Our target is a peptidase M15A C-terminal domain-containing protein, with this sequence: MKLTTNFSKEEFDSHDGAQMSNDILGNIKMVAQNLQVLRDYFGKPIKVNSGYRSPEHNAKVGGSPSSQHKLGKAADIVVSGETPERVLETIEQLIDTGQMQQGGLGLYDTFVHYDIRGTKARWDYSKNK

Our starting minibinder is: MKKSDAKRLLKKRIKVNGEKADSLMELELFFHDYMEGKDVDEEEPRKFLKLFKEEWEKWKAAR

Co-folded model of the target and the binder:
């Protein structure tokens, strides 16, 4: 199911194969729209390594009940040919100019977490911290 | 958070990730899922991730 030019619903599916509710799918469409802005900016493929996480899968990993992934409001991404640091900086710029929605941004050695929670949250768990 | 907590979390991850347990990316994704939304300051998760990675390296070496 195509959500935007470059993103399909299946890329955000919970890894346990659980089906998205209509509310979750609505949130995922918004996440995909924001990631499409980033995709257009870089002109490079974006891999979604984790999107929606079903309540069952979230509990299995010991995840928080308040996870943005449980709400379908988050994606963990890699942009082809770009470092996680460059991706995070770019998303911050796009948020600051109103082109992407405000939310959480987390930096890891291998990916960036982005969510559309509406309030600013920032963390850095990279090896350089 | 302690070394014993990191060992317990690693056992849980191995059950969940199975064949992907060797992936650094999958380790970081799992850790992120575990820590997201917990009401702790940033320094605590950063220290715990280091312990978690250390226990993971030991597990890989012991296989």
């Amino acid at each position: 199911m195509k959500l935007t030019t470059n993103f399909s619903k299946e890329e955000f599916d919970s890894h346990d194969g659980a089906q998205m509710s209509n509310d979750i799918l609505g949130n995922i469409k918004m996440v995909a729209q924001n990631l499409q802005v980033l995709r257009d900016y870089f002109g490079k493929p974006i891999k979604v390594n984790s999107g929606y996480r079903s309540p069952e899968h979230n509990a299995k990993v010991g995840g928080s009940p308040s996870s943005q992934h449980k709400l379908g409001k988050a994606a963990d991404i890699v942009v082809s040919g770009e470092t996680p640091e460059r991706v995070l900086e770019t998303i911050e710029q796009l948020i600051d100019t109103g082109q992407m929605q405000q939310g959480g941004l987390g930096l890891y050695d291998t990916f960036v977490h982005y969510d559309i929670r509406g309030t600013k949250a920032r963390w850095d768990y990279s090896k350089n911290k | 958070m302690k070394k014993s907590d990191a060992k317990r979390l690693l056992k849980k991850r191995i059950k969940v990730n199975g064949e992907k347990a060797d992936s650094l990316m999958e380790l970081e994704l799992f850790f992120h899922d575990y820590m997201e939304g917990k009401d702790v300051d940033e320094e605590e998760p950063r220290k715990f991730l280091k312990l978690f990675k250390e226990e993971w390296e030991k597990w890989k070496a012991a296989r």

All the structures and binding outcomes I describe are computed predictions, and none has been measured.

We begin with His32→Tyr, in the binder's second helix. The histidine hydrogen-bonds to the target's His69, Tyr108 and His113, and rests against its Phe111. This substitution is predicted to be very harmful, so the starting design remains our incumbent, the best so far. With tyrosine, the binder can't be reliably placed on the target. My inference is that the longer side chain doesn't fit among those rings.

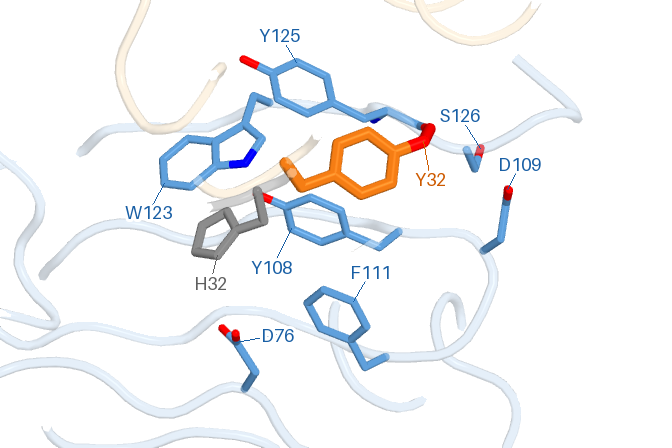
Binder His32→Tyr, with the old side chain gray, the new one orange, and target residues, including Asp76, Tyr108 and Phe111, blue. Throughout, dashed lines are the polar contacts of just the one model drawn; the text counts only contacts that most of the models share.

Next is Leu24→Glu, earlier in the same helix, where leucine leans on the target's Thr110. The prediction is that it's harmless, and the incumbent stays. Glutamate still reaches Thr110, though it brings a negative charge near the target's Asp109. Perhaps there is enough water around to soften the repulsion.

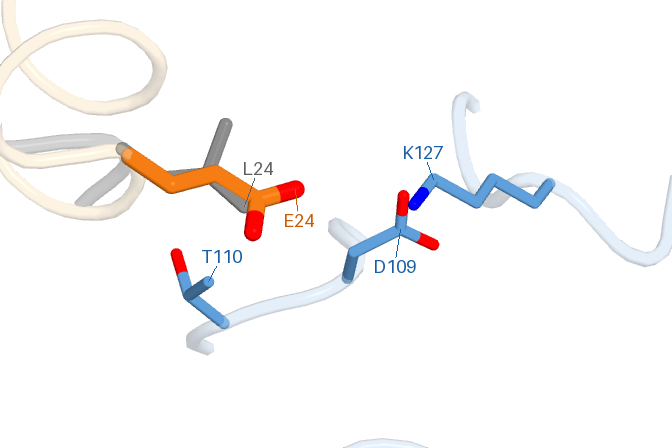
Binder Leu24→Glu beside the target's Asp109, Thr110 and Lys127.

Now take Phe30→Tyr, which adds a hydroxyl to a second-helix ring lying against the target's Val61. It is predicted to be harmless, and we keep phenylalanine. Tyrosine makes the same contact, so the ring probably does the work and the hydroxyl adds little.

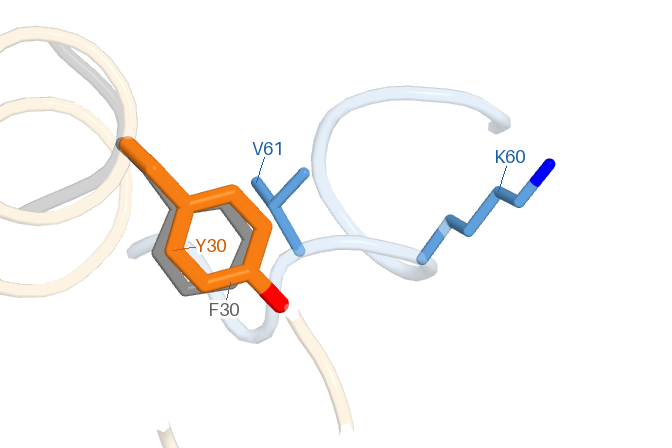
Binder Phe30→Tyr with the target's Lys60 and Val61.

Over in the first helix, we have Val16→Ile. The valine touches Lys60, on a helix of the target. This one is predicted to be helpful, and the design becomes the incumbent. Isoleucine also touches Lys60, and its extra carbon may fit better along the lysine's hydrocarbon stem. Elsewhere, binder Glu36 gains contact with target His113 while binder Met25 leaves target Asn49, so the cause needn't be entirely local.

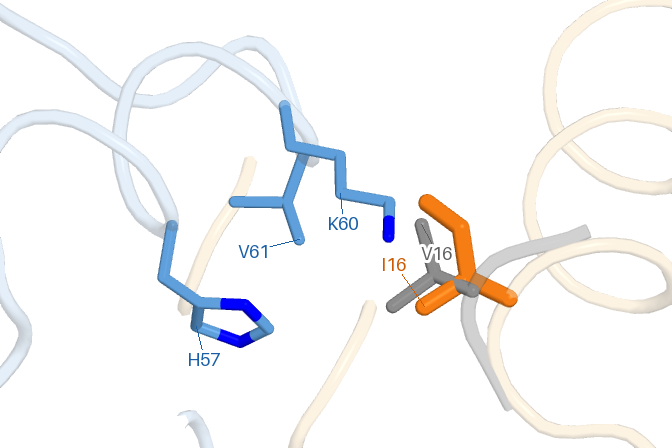
Binder Val16→Ile near the target's His57, Lys60 and Val61.

With Ile16 in place, Leu24→Glu comes up again, the leucine still sitting against target Thr110. Once more it's predicted to be harmless, and it isn't carried forward. As before, glutamate holds that contact and lies near target Asp109, with no apparent net cost.

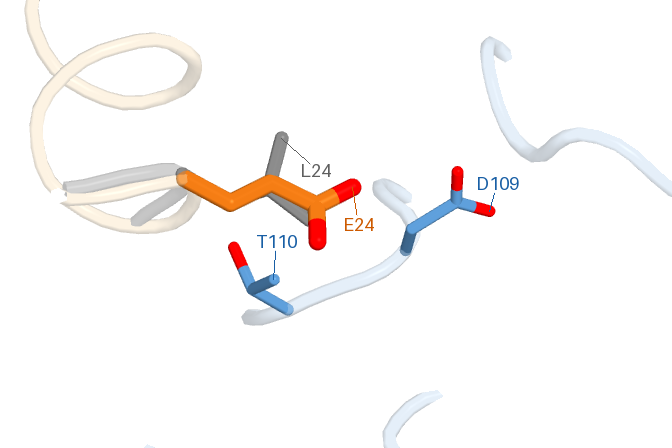
Binder Leu24→Glu alongside the target's Asp109 and Thr110.

What about Asp33→Asn? This second-helix aspartate forms a salt bridge with target Arg53, touches target Val61, and lies near the like charge of target Asp76. Neutralizing it is predicted to be harmful, so the incumbent stands. Asparagine hydrogen-bonds to Arg53, and its backbone bonds to that of target Ser64, but the salt bridge is gone. The binder's Ile16, Leu29 and Tyr34 also lose contacts. The attraction to arginine seems to be worth more than relief from the neighboring acid.

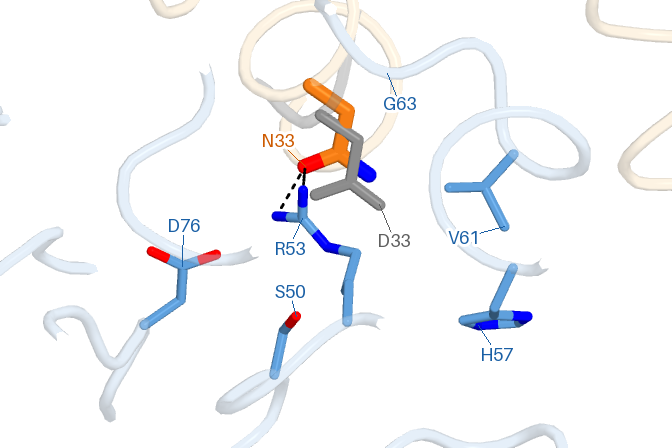
Binder Asp33→Asn among target residues including Arg53, Val61 and Asp76.

Then comes Glu28→Val, also in the second helix. The glutamate nestles against the target loop from Tyr108 to Phe111. Despite the nearby charge of Asp109, it hydrogen-bonds to that residue's backbone and to the backbone and side chain of Thr110. Valine is predicted to be severely harmful, and we keep glutamate. No dependable binding arrangement emerges, plausibly because a short hydrocarbon side chain can supply none of those hydrogen bonds.

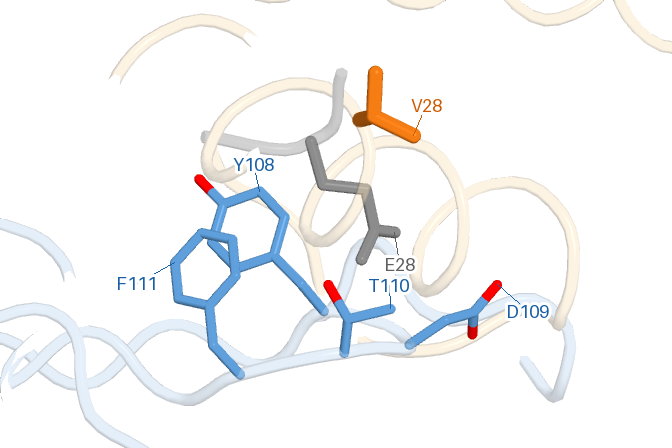
Binder Glu28→Val, laid onto the earlier design's pose, with the target's Tyr108, Asp109, Thr110 and Phe111.

We return to binder position 32 with His32→Asn. In the incumbent, histidine hydrogen-bonds to the target's His69, Asp76, Tyr108 and His113, and touches its Phe111. The substitution is predicted to be helpful, giving us a new incumbent. Asparagine keeps all those hydrogen-bond partners while packing only against Tyr108. Binder Glu36 trades a salt bridge with target Arg53 for one with target Arg117 and reaches target Trp123. A smaller polar group may satisfy this site with less crowding.

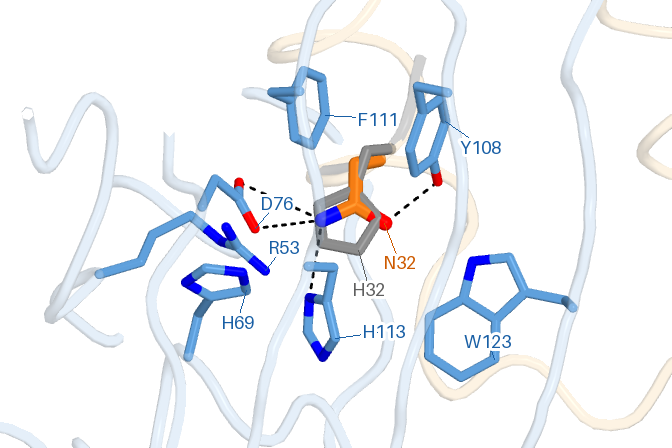
Binder His32→Asn surrounded by target residues including His69, Asp76, Tyr108 and His113.

Consider Arg13→Tyr, in the first helix, where the arginine has no lasting contact with the target. It's predicted to be helpful, and Tyr13 joins the incumbent. Yet tyrosine has no lasting contact either, so the interface doesn't explain this result. An effect on the binder's own fold is possible, but that's a guess.

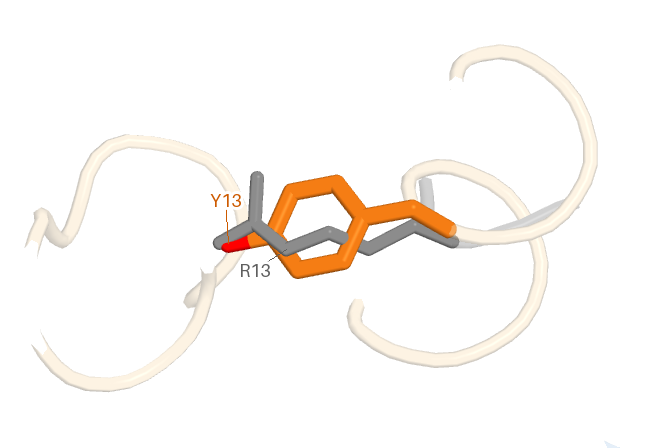
Binder Arg13→Tyr, with no target residue close enough to be drawn.

In the third helix we have Pro45→Gly, at a proline that rests on target Tyr125. The prediction calls this helpful, and the design takes over as incumbent. Glycine only grazes Tyr125, binder Asn32 loses its hydrogen bond to target His69, and binder Met25 parts from target Asn49. Those losses hardly explain a gain. Possibly, removing proline's rigid ring lets the backbone settle more comfortably.

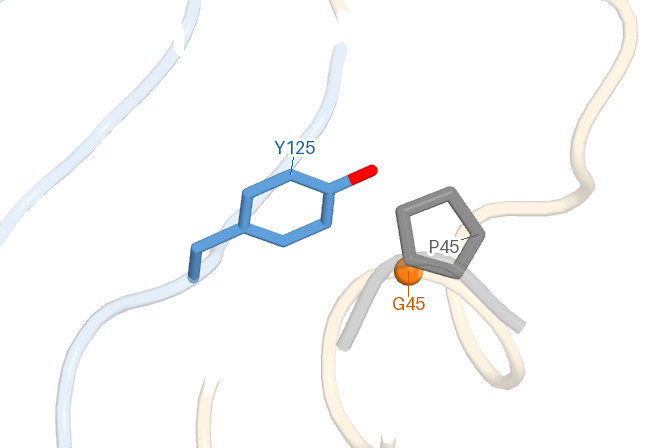
Binder Pro45→Gly next to the target's Tyr125.

One residue along is Arg46→Ala. The arginine hydrogen-bonds to the backbone of target Asp124 and lies against the target's Tyr125 and Lys129. Trimming it is predicted to be harmless, though the incumbent keeps arginine. Alanine retains just the Tyr125 contact, which suggests that the long side chain's other interactions add little overall.

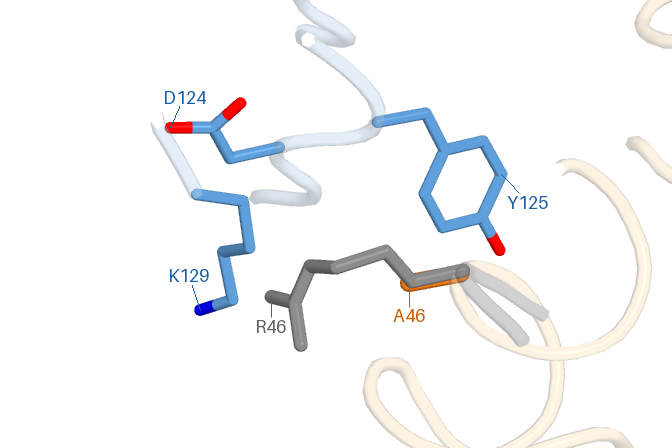
Binder Arg46→Ala with the target's Asp124, Tyr125 and Lys129.

Back in the second helix, Tyr34→Ile replaces a ring that lies on Gly62, in a target loop. Here the substitution is predicted to be harmful, and tyrosine stays. Isoleucine still meets Gly62, but binder Ile16 comes away from target Lys60, and binder Leu49 from target Tyr108. A flat ring may cover glycine's exposed backbone better than a branched chain does, helping to seat the whole binder.

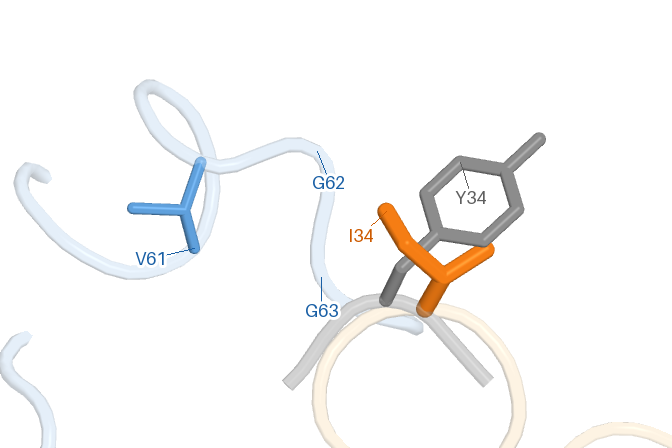
Binder Tyr34→Ile beside the target's Val61, Gly62 and Gly63.

The next design carries Leu24→Phe, putting a ring where leucine meets target Thr110. That's predicted to be harmless, leaving the incumbent unchanged. Phenylalanine touches target Asp109 as well as Thr110, while binder Leu49 loses target Tyr108. Extra bulk here apparently buys nothing overall.

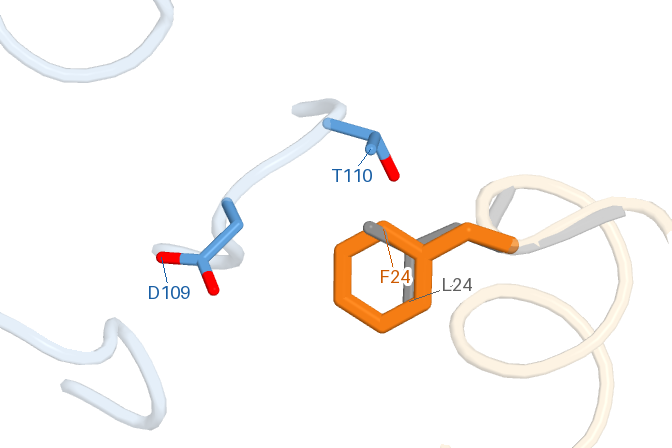
Binder Leu24→Phe near the target's Asp109 and Thr110.

Now Phe31→Leu, at a second-helix ring that presses on target Tyr125. The substitution is predicted to be very harmful, so phenylalanine remains. Leucine has no persistent contact with the target, and the binder's Lys12 and Leu49 lose their contacts with target Val61 and Tyr108, respectively. Binder Asn32 regains its bond to target His69, without rescuing the design. Leucine is hydrophobic too, but it probably lacks the reach and broad face to meet Tyr125.

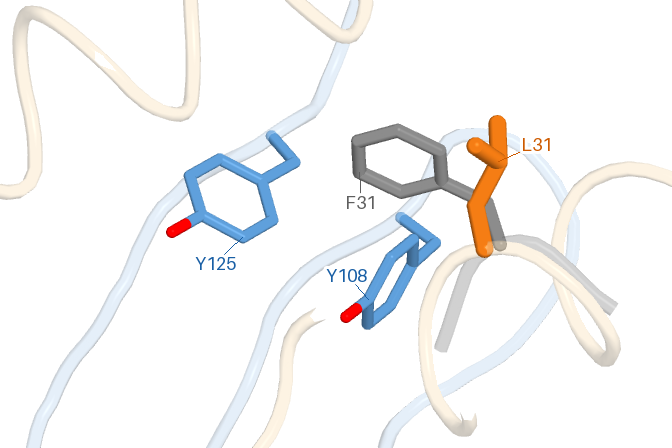
Binder Phe31→Leu with the target's Tyr108 and Tyr125.

With Leu24→Ala, the binder side chain touching target Thr110 shrinks to a methyl group. This is predicted to be harmless, and the incumbent holds. Alanine scarcely brushes Thr110. Since leucine, glutamate, phenylalanine and alanine fare alike, I infer that this contact contributes little.

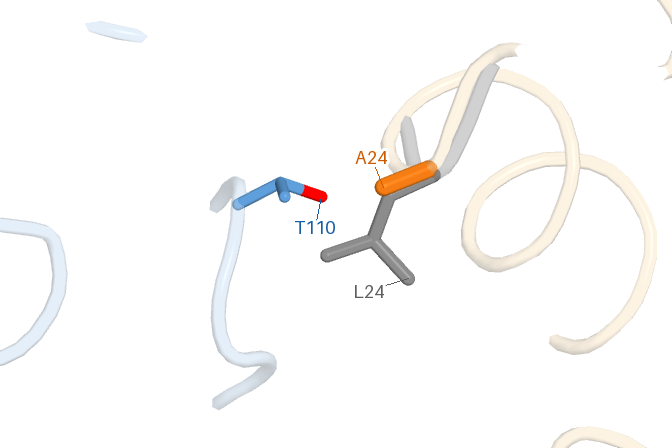
Binder Leu24→Ala next to the target's Thr110.

Asp33→Asn now appears on the current incumbent, whose aspartate still pairs with target Arg53 and touches target Val61. This time it is predicted to be very harmful, and we keep aspartate. Asparagine again hydrogen-bonds to Arg53 and, backbone to backbone, to target Ser64. Meanwhile the binder's Lys12, Ile16 and Tyr34 lose contacts along the target's Lys60 to Gly62 stretch. The salt bridge may be holding that side of the interface in position.

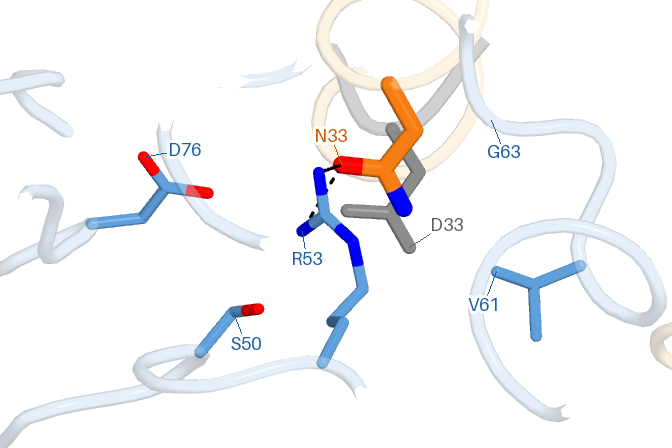
Binder Asp33→Asn with the target's Ser50, Arg53, Val61, Gly63 and Asp76.

Take Asn32→Ile. The binder's asparagine now hydrogen-bonds to the target's Asp76, Tyr108 and His113, and also touches its Phe111. Isoleucine is predicted to be strongly harmful, and the incumbent stays. It contacts those same residues but hydrogen-bonds to none, probably covering polar groups without giving them a partner. Together with histidine and tyrosine, this suggests a site that prefers something both small and polar.

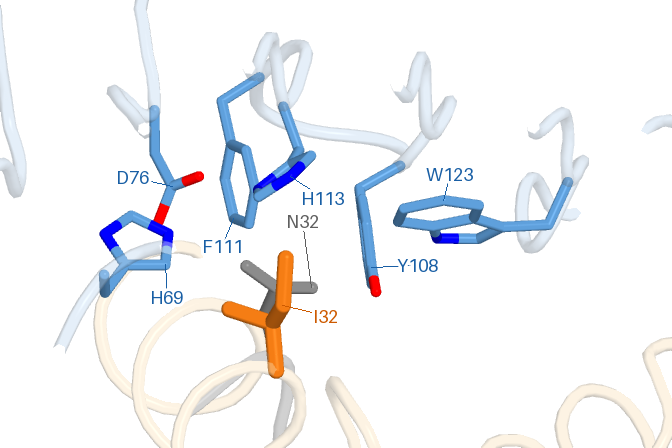
Binder Asn32→Ile among target residues including Asp76, Tyr108, Phe111 and His113.

So the best design carries Val16→Ile, His32→Asn, Arg13→Tyr and Pro45→Gly. It is predicted to be far better than the starting binder, and its interface is modelled with confidence.

Here is its sequence: MKKSDAKRLLKKYIKINGEKADSLMELELFFNDYMEGKDVDEEEGRKFLKLFKEEWEKWKAAR

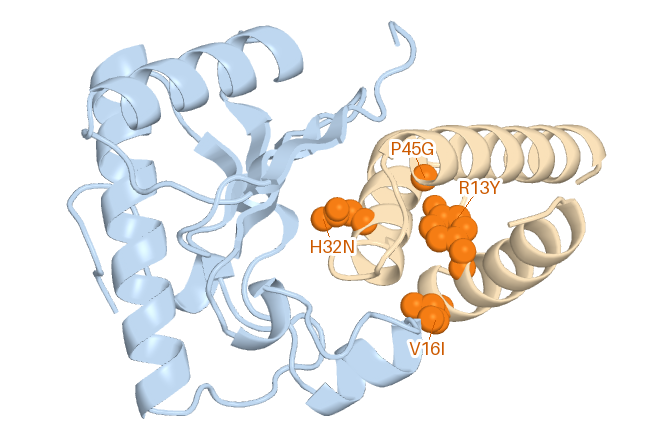
The whole final complex, with the target pale blue, the binder pale orange, and side chains that differ from the start as orange spheres.

What, then, does this target want? The predictions favor an interface built around the binder's second helix. They favor glutamate at 28, hydrogen-bonding to the target loop at Asp109 and Thr110, and an aromatic ring at 31, against target Tyr125. At 32 they favor a compact polar side chain, with asparagine the best of those tried, bonding to the target's Asp76, Tyr108 and His113. At 33 they favor a negative charge facing target Arg53, and at 34, tyrosine over target Gly62.

Around that core, they prefer isoleucine to valine at binder position 16. They also prefer tyrosine at 13 and glycine at 45, for reasons the contacts leave open. Position 24 accepts everything tried, 30 accepts tyrosine, and 46 accepts alanine, so touching the target doesn't by itself make a side chain essential.

What the predictions tell us to avoid is replacing the binder's hydrogen bonds at 28 or 32 with hydrocarbon, putting a large ring at 32, neutralizing 33, or exchanging the rings at 31 and 34 for branched aliphatic side chains.